Student: The target is arsenate reductase: MADFTIYHNPRCTKSRETLALLEEHGVKPKVIEYLKTPPTAAQLKDIVAKLGIKPQDLVRKGEEIYKEKYAGKTLTDAQWIAALVKDPILIERPIVISGKRAILGRPPESVEALLR

The starting design is a 94-residue minibinder: SESFVERLARRIQSGEITEDEFDREFLRNFGDYDEEFYRRYIRRGRYSRRYRVRRYRRYLRRNARELRMSAEDIEDDAELVEAYLRVRERLRRR

Structure prediction before any mutation:
Amino acid sequence: MADFTIYHNPRCTKSRETLALLEEHGVKPKVIEYLKTPPTAAQLKDIVAKLGIKPQDLVRKGEEIYKEKYAGKTLTDAQWIAALVKDPILIERPIVISGKRAILGRPPESVEALLR
Amino acid sequence: SESFVERLARRIQSGEITEDEFDREFLRNFGDYDEEFYRRYIRRGRYSRRYRVRRYRRYLRRNARELRMSAEDIEDDAELVEAYLRVRERLRRR
Repeated sequence: MADFTIYHNPRCTKSRETLALLEEHGVKPKVIEYLKTPPTAAQLKDIVAKLGIKPQDLVRKGEEIYKEKYAGKTLTDAQWIAALVKDPILIERPIVISGKRAILGRPPESVEALLR
Repeated sequence: SESFVERLARRIQSGEITEDEFDREFLRNFGDYDEEFYRRYIRRGRYSRRYRVRRYRRYLRRNARELRMSAEDIEDDAELVEAYLRVRERLRRR
């Protein structure tokens, strides 16, 4: 049985819908509220590798802190990871992980690919 | 957003769940944290759907920092509430 993890924000509609969809399929994921328990740099590196994206692609550009501190800047991958650790509100969500695979639940139905 | 409320609506139409169960499932996903707000701004049927959704957006915007919501989060949440209220309106006309 594959273990599932969801990086969750209960204030995010897509995050709630993704969790509900997993539960509808009988999955009981480990729920990480990343705003309360922020991921480490190592965890974020693993996440972006499993998602198959660059760290900058995990950044929510609609957040005020992005506009204030990061907009218009060219940062390295390492610098973006550091920014996501420092300002976890920037992390796009939800992130669903199953083994070596991860999918952003945007739209929530995308995570069905993880359900075999 | 549309998929969740639409799935719940289909389950009502099929008889799998009741109207009360629909409301409970929506409230669970909308916000165990905001039941008072639900009762005050969303459940009251005296006002139009557009008015209730506008009041909800205003509440979220005024409290966005405390709620840790971006403008995009607010619109997503408001769209979910609007979809819910549309289903409620259809159910009341049966």

Where do they meet?

Tutor: At a highly charged site. Aspartates on binder helix 5 pair with target K14, R16, R60 and R93, while helix 1 meets target E17, A20, E24 and E109. All structures and binding changes here are computed, not measured. Each step modifies the best design so far, the baseline.

Student: What does L67W do?

Tutor: It gives a better predicted binder and becomes the baseline. Leucine on helix 4 only grazes target R11, whereas tryptophan rests against it. A broad aromatic ring plausibly suits arginine's flat, charged end.

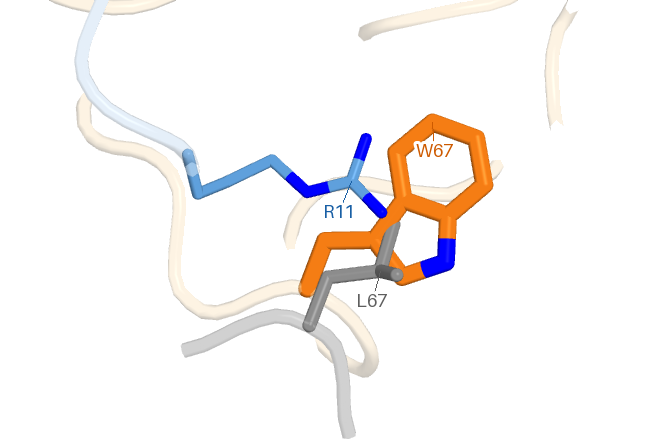
L67W beside target R11, with the old side chain gray, the new one orange and target residues blue. These views use one predicted model apiece and draw its polar contacts as dashes; some don't hold up in repeat predictions, and the text doesn't count them.

Student: And F4T/R28H/S70Q?

Tutor: Predicted affinity falls, so the baseline stays. F4 on helix 1 lay against target E17 and A20, loop residue S70 hydrogen-bonded to target R60, and R28 had no steady partner. The variant cannot be placed reliably, and no single replacement can be blamed.

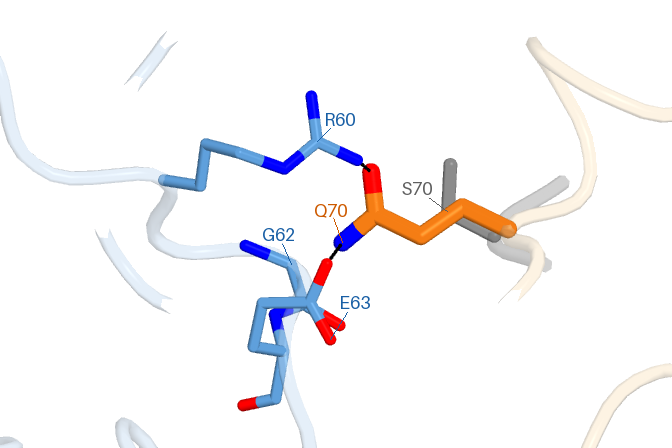
S70Q with target R60, G62 and E63.

Student: What about F4N/N29T/R68Y?

Tutor: This is a poorer predicted binder and is dropped. Besides removing the F4 ring, it alters two loop residues: N29, which had a backbone hydrogen bond with target R16, and R68, which brushed target L35 and I89. The new contacts are uncertain.

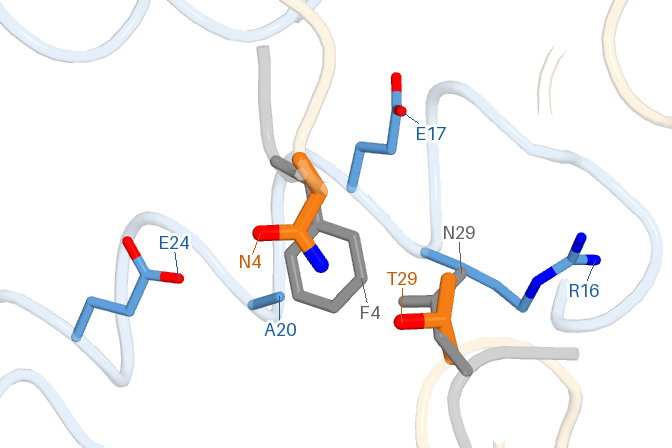
F4N/N29T with target R16, E17, A20 and E24.

Student: How does R28D fare?

Tutor: Predicted affinity is essentially unchanged, and R28 stays. Neither residue at this helix 2 position holds a steady target contact, which may be why reversing the charge matters little.

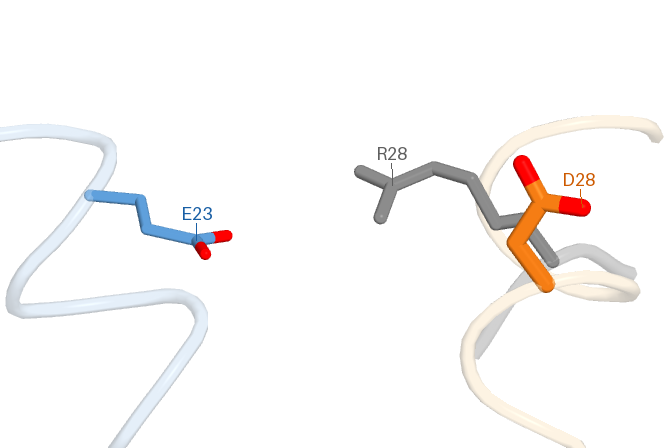
R28D with target E23.

Student: And W67Y/D77L/L80T?

Tutor: That step is expected to hurt and is not kept. W67 lay against target R11. On helix 5, D77 formed a salt bridge with target R16 and a hydrogen bond with target T13, which L80 also touched. Leucine cannot reproduce those polar bonds, a possible cause, though the variant's placement is uncertain.

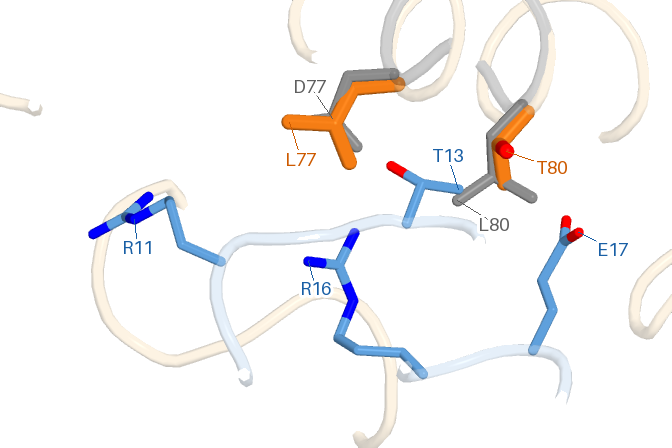
D77L/L80T laid onto the earlier design's pose, with target R11, T13, R16 and E17.

Student: What happens with E2R/F4K/L80H?

Tutor: Predicted affinity falls sharply, so the baseline holds. E2 only skimmed target E109, but F4 and L80 supplied nonpolar contact with target E17, A20 and T13. Making both polar may be costly, although no dependable model shows where they end up.

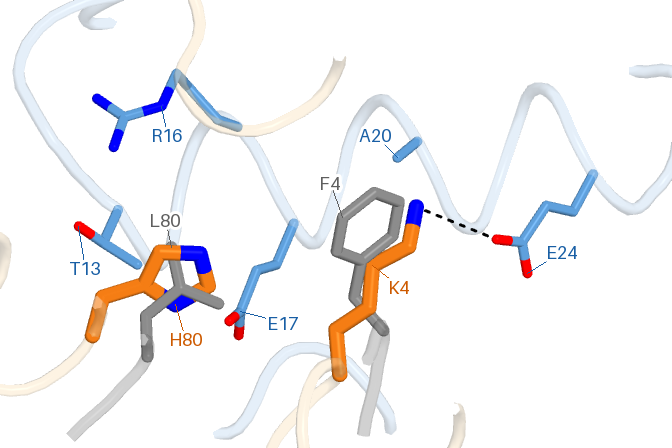
F4K/L80H with target T13, R16, E17, A20 and E24.

Student: And Y33I?

Tutor: Predicted binding stays level, and Y33 remains. This loop tyrosine lightly touches target R11 in the baseline. Isoleucine has no steady partner, while binder D32 gains packing and a salt bridge with that arginine, perhaps compensating.

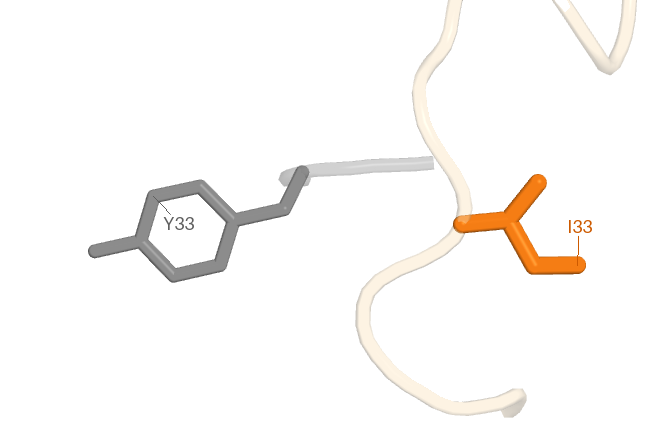
Y33I, with the old binder laid onto the new pose and no target residue close enough to draw.

Student: What does D76S do?

Tutor: It makes a poorer predicted binder, so D76 stays. The helix 5 aspartate paired with target K14. Serine is shorter and uncharged, so losing that salt bridge is the likely cost, though the new arrangement is unresolved.

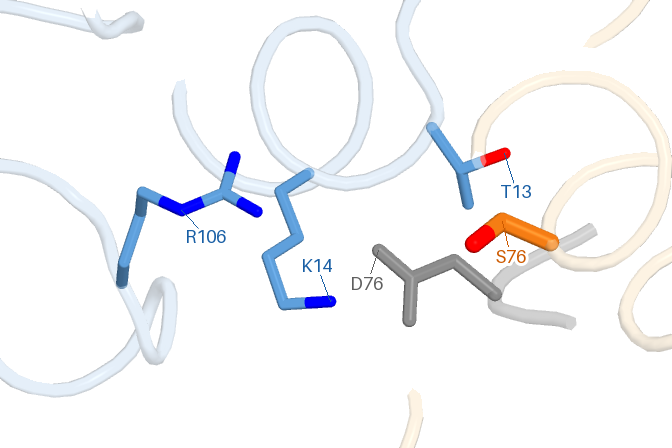
D76S with target T13, K14 and R106.

Student: And R7K?

Tutor: It is expected to hurt, and R7 is retained. From helix 1, arginine lay against target L21 and E24 and formed a salt bridge with the latter. Lysine keeps the charge but yields no trustworthy placement, suggesting that arginine's reach or forked tip matters.

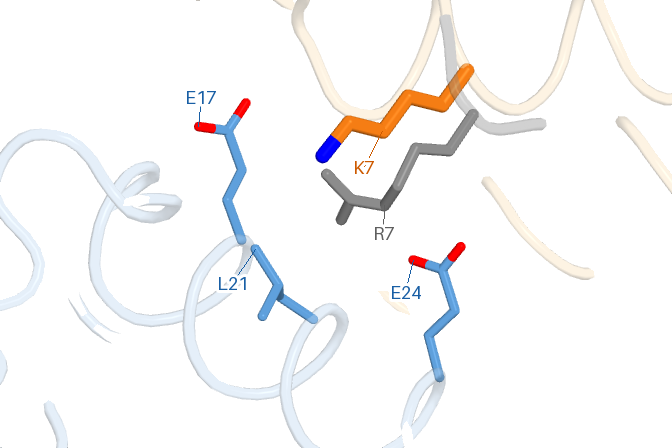
R7K with target E17, L21 and E24.

Student: How about S70N?

Tutor: Predicted affinity rises, and N70 joins the baseline. Asparagine keeps serine's hydrogen bond to target R60 and adds a hydrogen bond and packing with target E63. An amide both donates and accepts hydrogen bonds, which probably suits these oppositely charged partners.

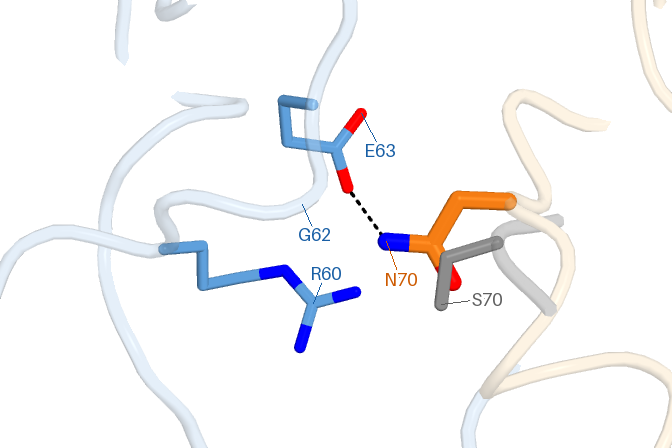
S70N with target R60, G62 and E63.

Student: And L80M?

Tutor: This replacement is expected to help and is carried forward. Both side chains sit against target T13, and hydrogen bonds from binder N29 to target R16 and binder D77 to target T13 are lost. Flexible methionine may fit better, but the contacts do not explain the gain.

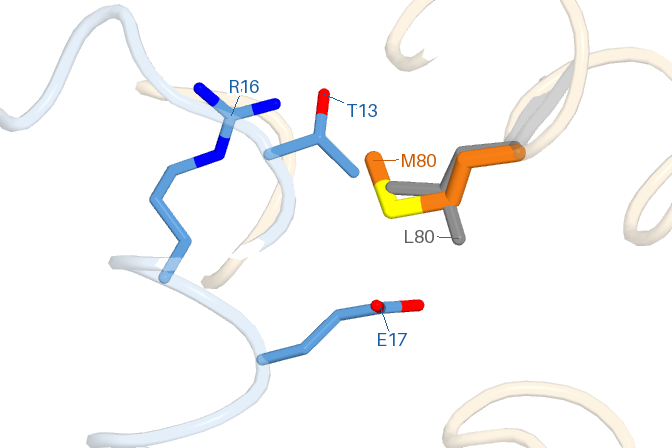
L80M with target T13, R16 and E17.

Student: What about R7K/N70R/D77N?

Tutor: It is a far poorer predicted binder and is discarded. R7 paired with target E24 and E109, N70 bonded to target R60 and E63, and D77 paired with target R16. The new contacts are unclear. R7K was unfavorable alone, but each replacement's share here is unknown.

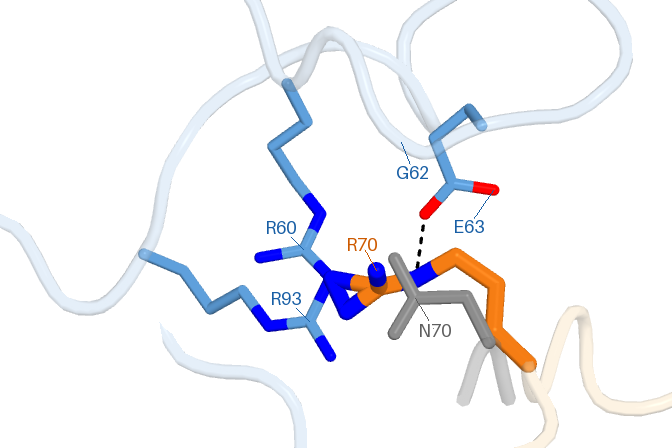
N70R with target R60, G62, E63 and R93.

Student: And M69N?

Tutor: Predicted affinity falls steeply, so M69 stays. Either loop residue just grazes target R11, and binder D77 merely exchanges one kind of hydrogen bond to target T13 for another. These contacts leave so large a drop unexplained.

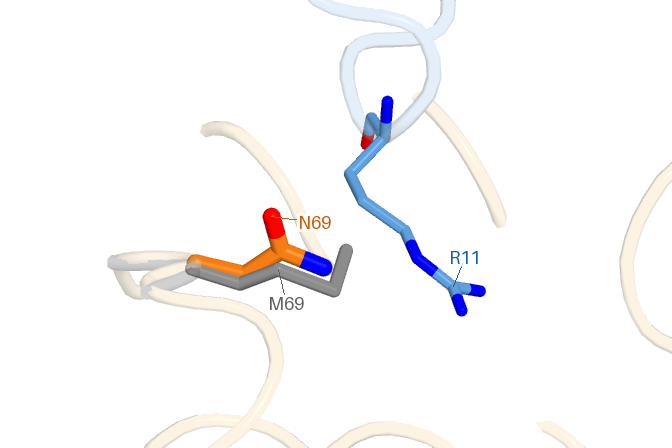
M69N with target R11.

Student: How does F4L fare?

Tutor: It is an equivalent predicted binder, and F4 remains. Leucine gives up the ring's contact with target A20 but still rests on target E17, adding a backbone hydrogen bond there. An aromatic ring seems dispensable here.

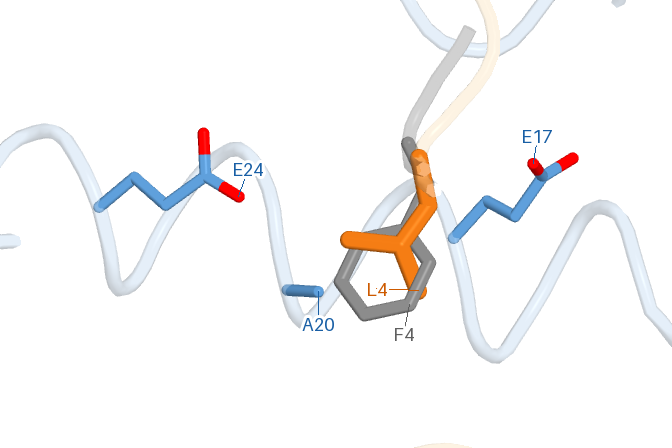
F4L with target E17, A20 and E24.

Student: And R68H?

Tutor: Predicted affinity falls, leaving R68 in place. Arginine lies against target I89, while histidine touches both target L35 and I89. The contacts do not account for the loss, a reminder that touching more residues need not help.

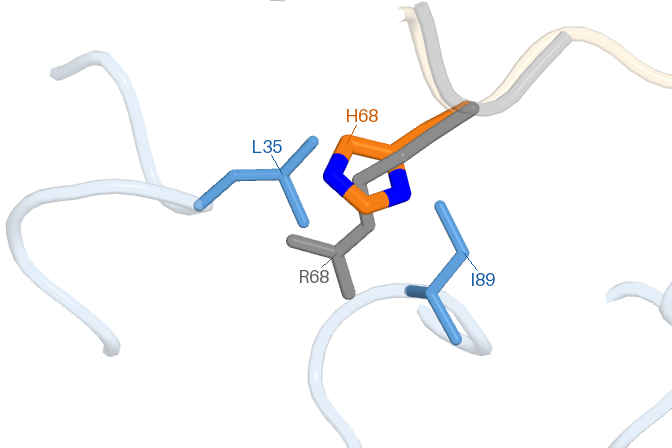
R68H with target L35 and I89.

Student: What happens with E2A/V5P/G31P?

Tutor: The result is a better predicted binder, and all three enter the baseline. Unlike glycine, loop residue P31 settles against target P10 and R11. A2 loses a faint contact with target E109, and position 5 on helix 1 still has no steady partner. Binder F30, M69 and M80 gain packing on target R16, R11 and E17 respectively, while binder F4, N29 and Y33 each lose a contact. Proline may stiffen the loop usefully, but its effect is not isolated.

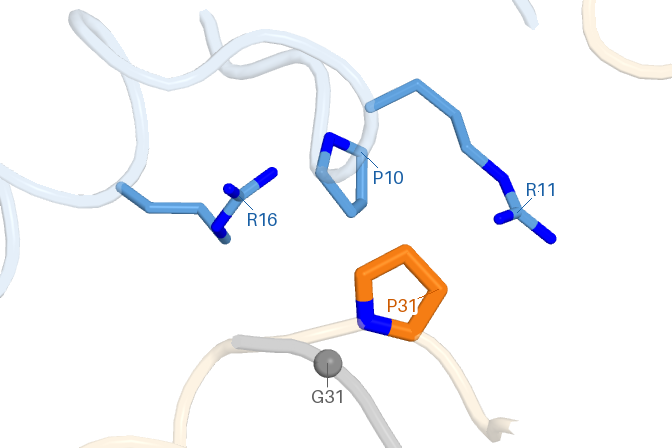
G31P with target P10, R11 and R16.

Student: And E72I?

Tutor: Predicted affinity hardly moves, so E72 stays. Isoleucine removes this helix 5 residue's salt bridge with target R106 and finds no steady partner, suggesting that the pair contributes little.

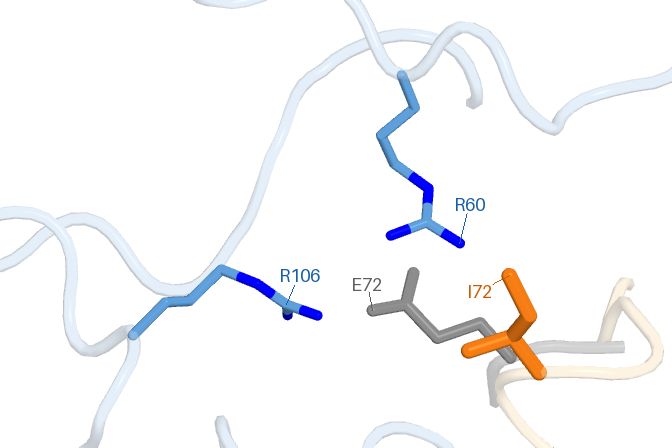
E72I with target R60 and R106.

Student: What about R68K/M69Q/D73N?

Tutor: It is expected to hurt greatly and is not adopted. K68 loses contact with target I89, and Q69 trades packing on target R11 for a hydrogen bond to its backbone. On helix 5, D73's salt bridges with target R60 and R93 give way to a hydrogen bond with the latter. Binder P31 also leaves target P10 and R11, although binder D76 and D77 gain contacts with target T13. Lost charge pairing and lost packing could both contribute.

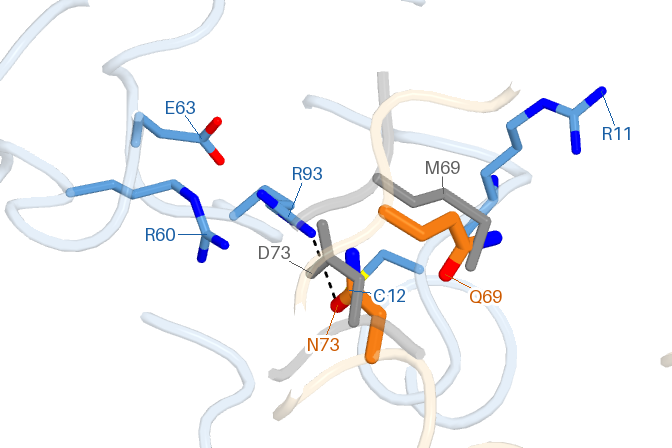
M69Q/D73N with target R11, C12, R60, E63 and R93.

Student: Which design comes out best?

Tutor: The one carrying E2A/V5P/G31P/L67W/S70N/L80M, a far better predicted binder than the start: SASFPERLARRIQSGEITEDEFDREFLRNFPDYDEEFYRRYIRRGRYSRRYRVRRYRRYLRRNAREWRMNAEDIEDDAEMVEAYLRVRERLRRR

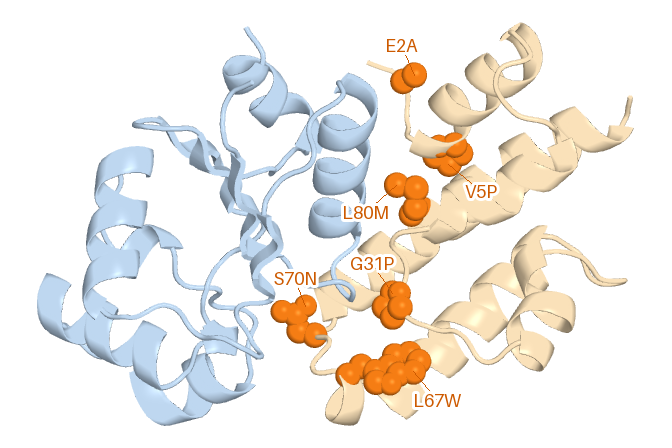
The whole final complex, with the target pale blue, the binder pale orange and side chains that differ from the start as orange spheres.

Student: So what does this target want from a binder?

Tutor: The predictions favor acidic residues on helix 5: D73 facing target R60 and R93, D76 facing target K14, and D77 facing target R16, though only D76 is tested alone. Around target R11 they favor aromatic W67 and nonpolar M69, with P31 supported only as part of a group. They also favor N70's amide beside target E63, flexible M80 against target T13 and E17, and arginines at binder positions 7 and 68, meeting target E24 and I89 respectively.

Binder position 4 accepts phenylalanine or leucine, and positions 28, 33 and 72 tolerate the replacements tried alone. The predictions argue against removing helix 5's aspartate charges, putting a polar amide at 69, or treating lysine at 7 and histidine at 68 as equivalents of arginine. Polar residues at 4 and 80 also look risky, though that evidence comes only from combined replacements.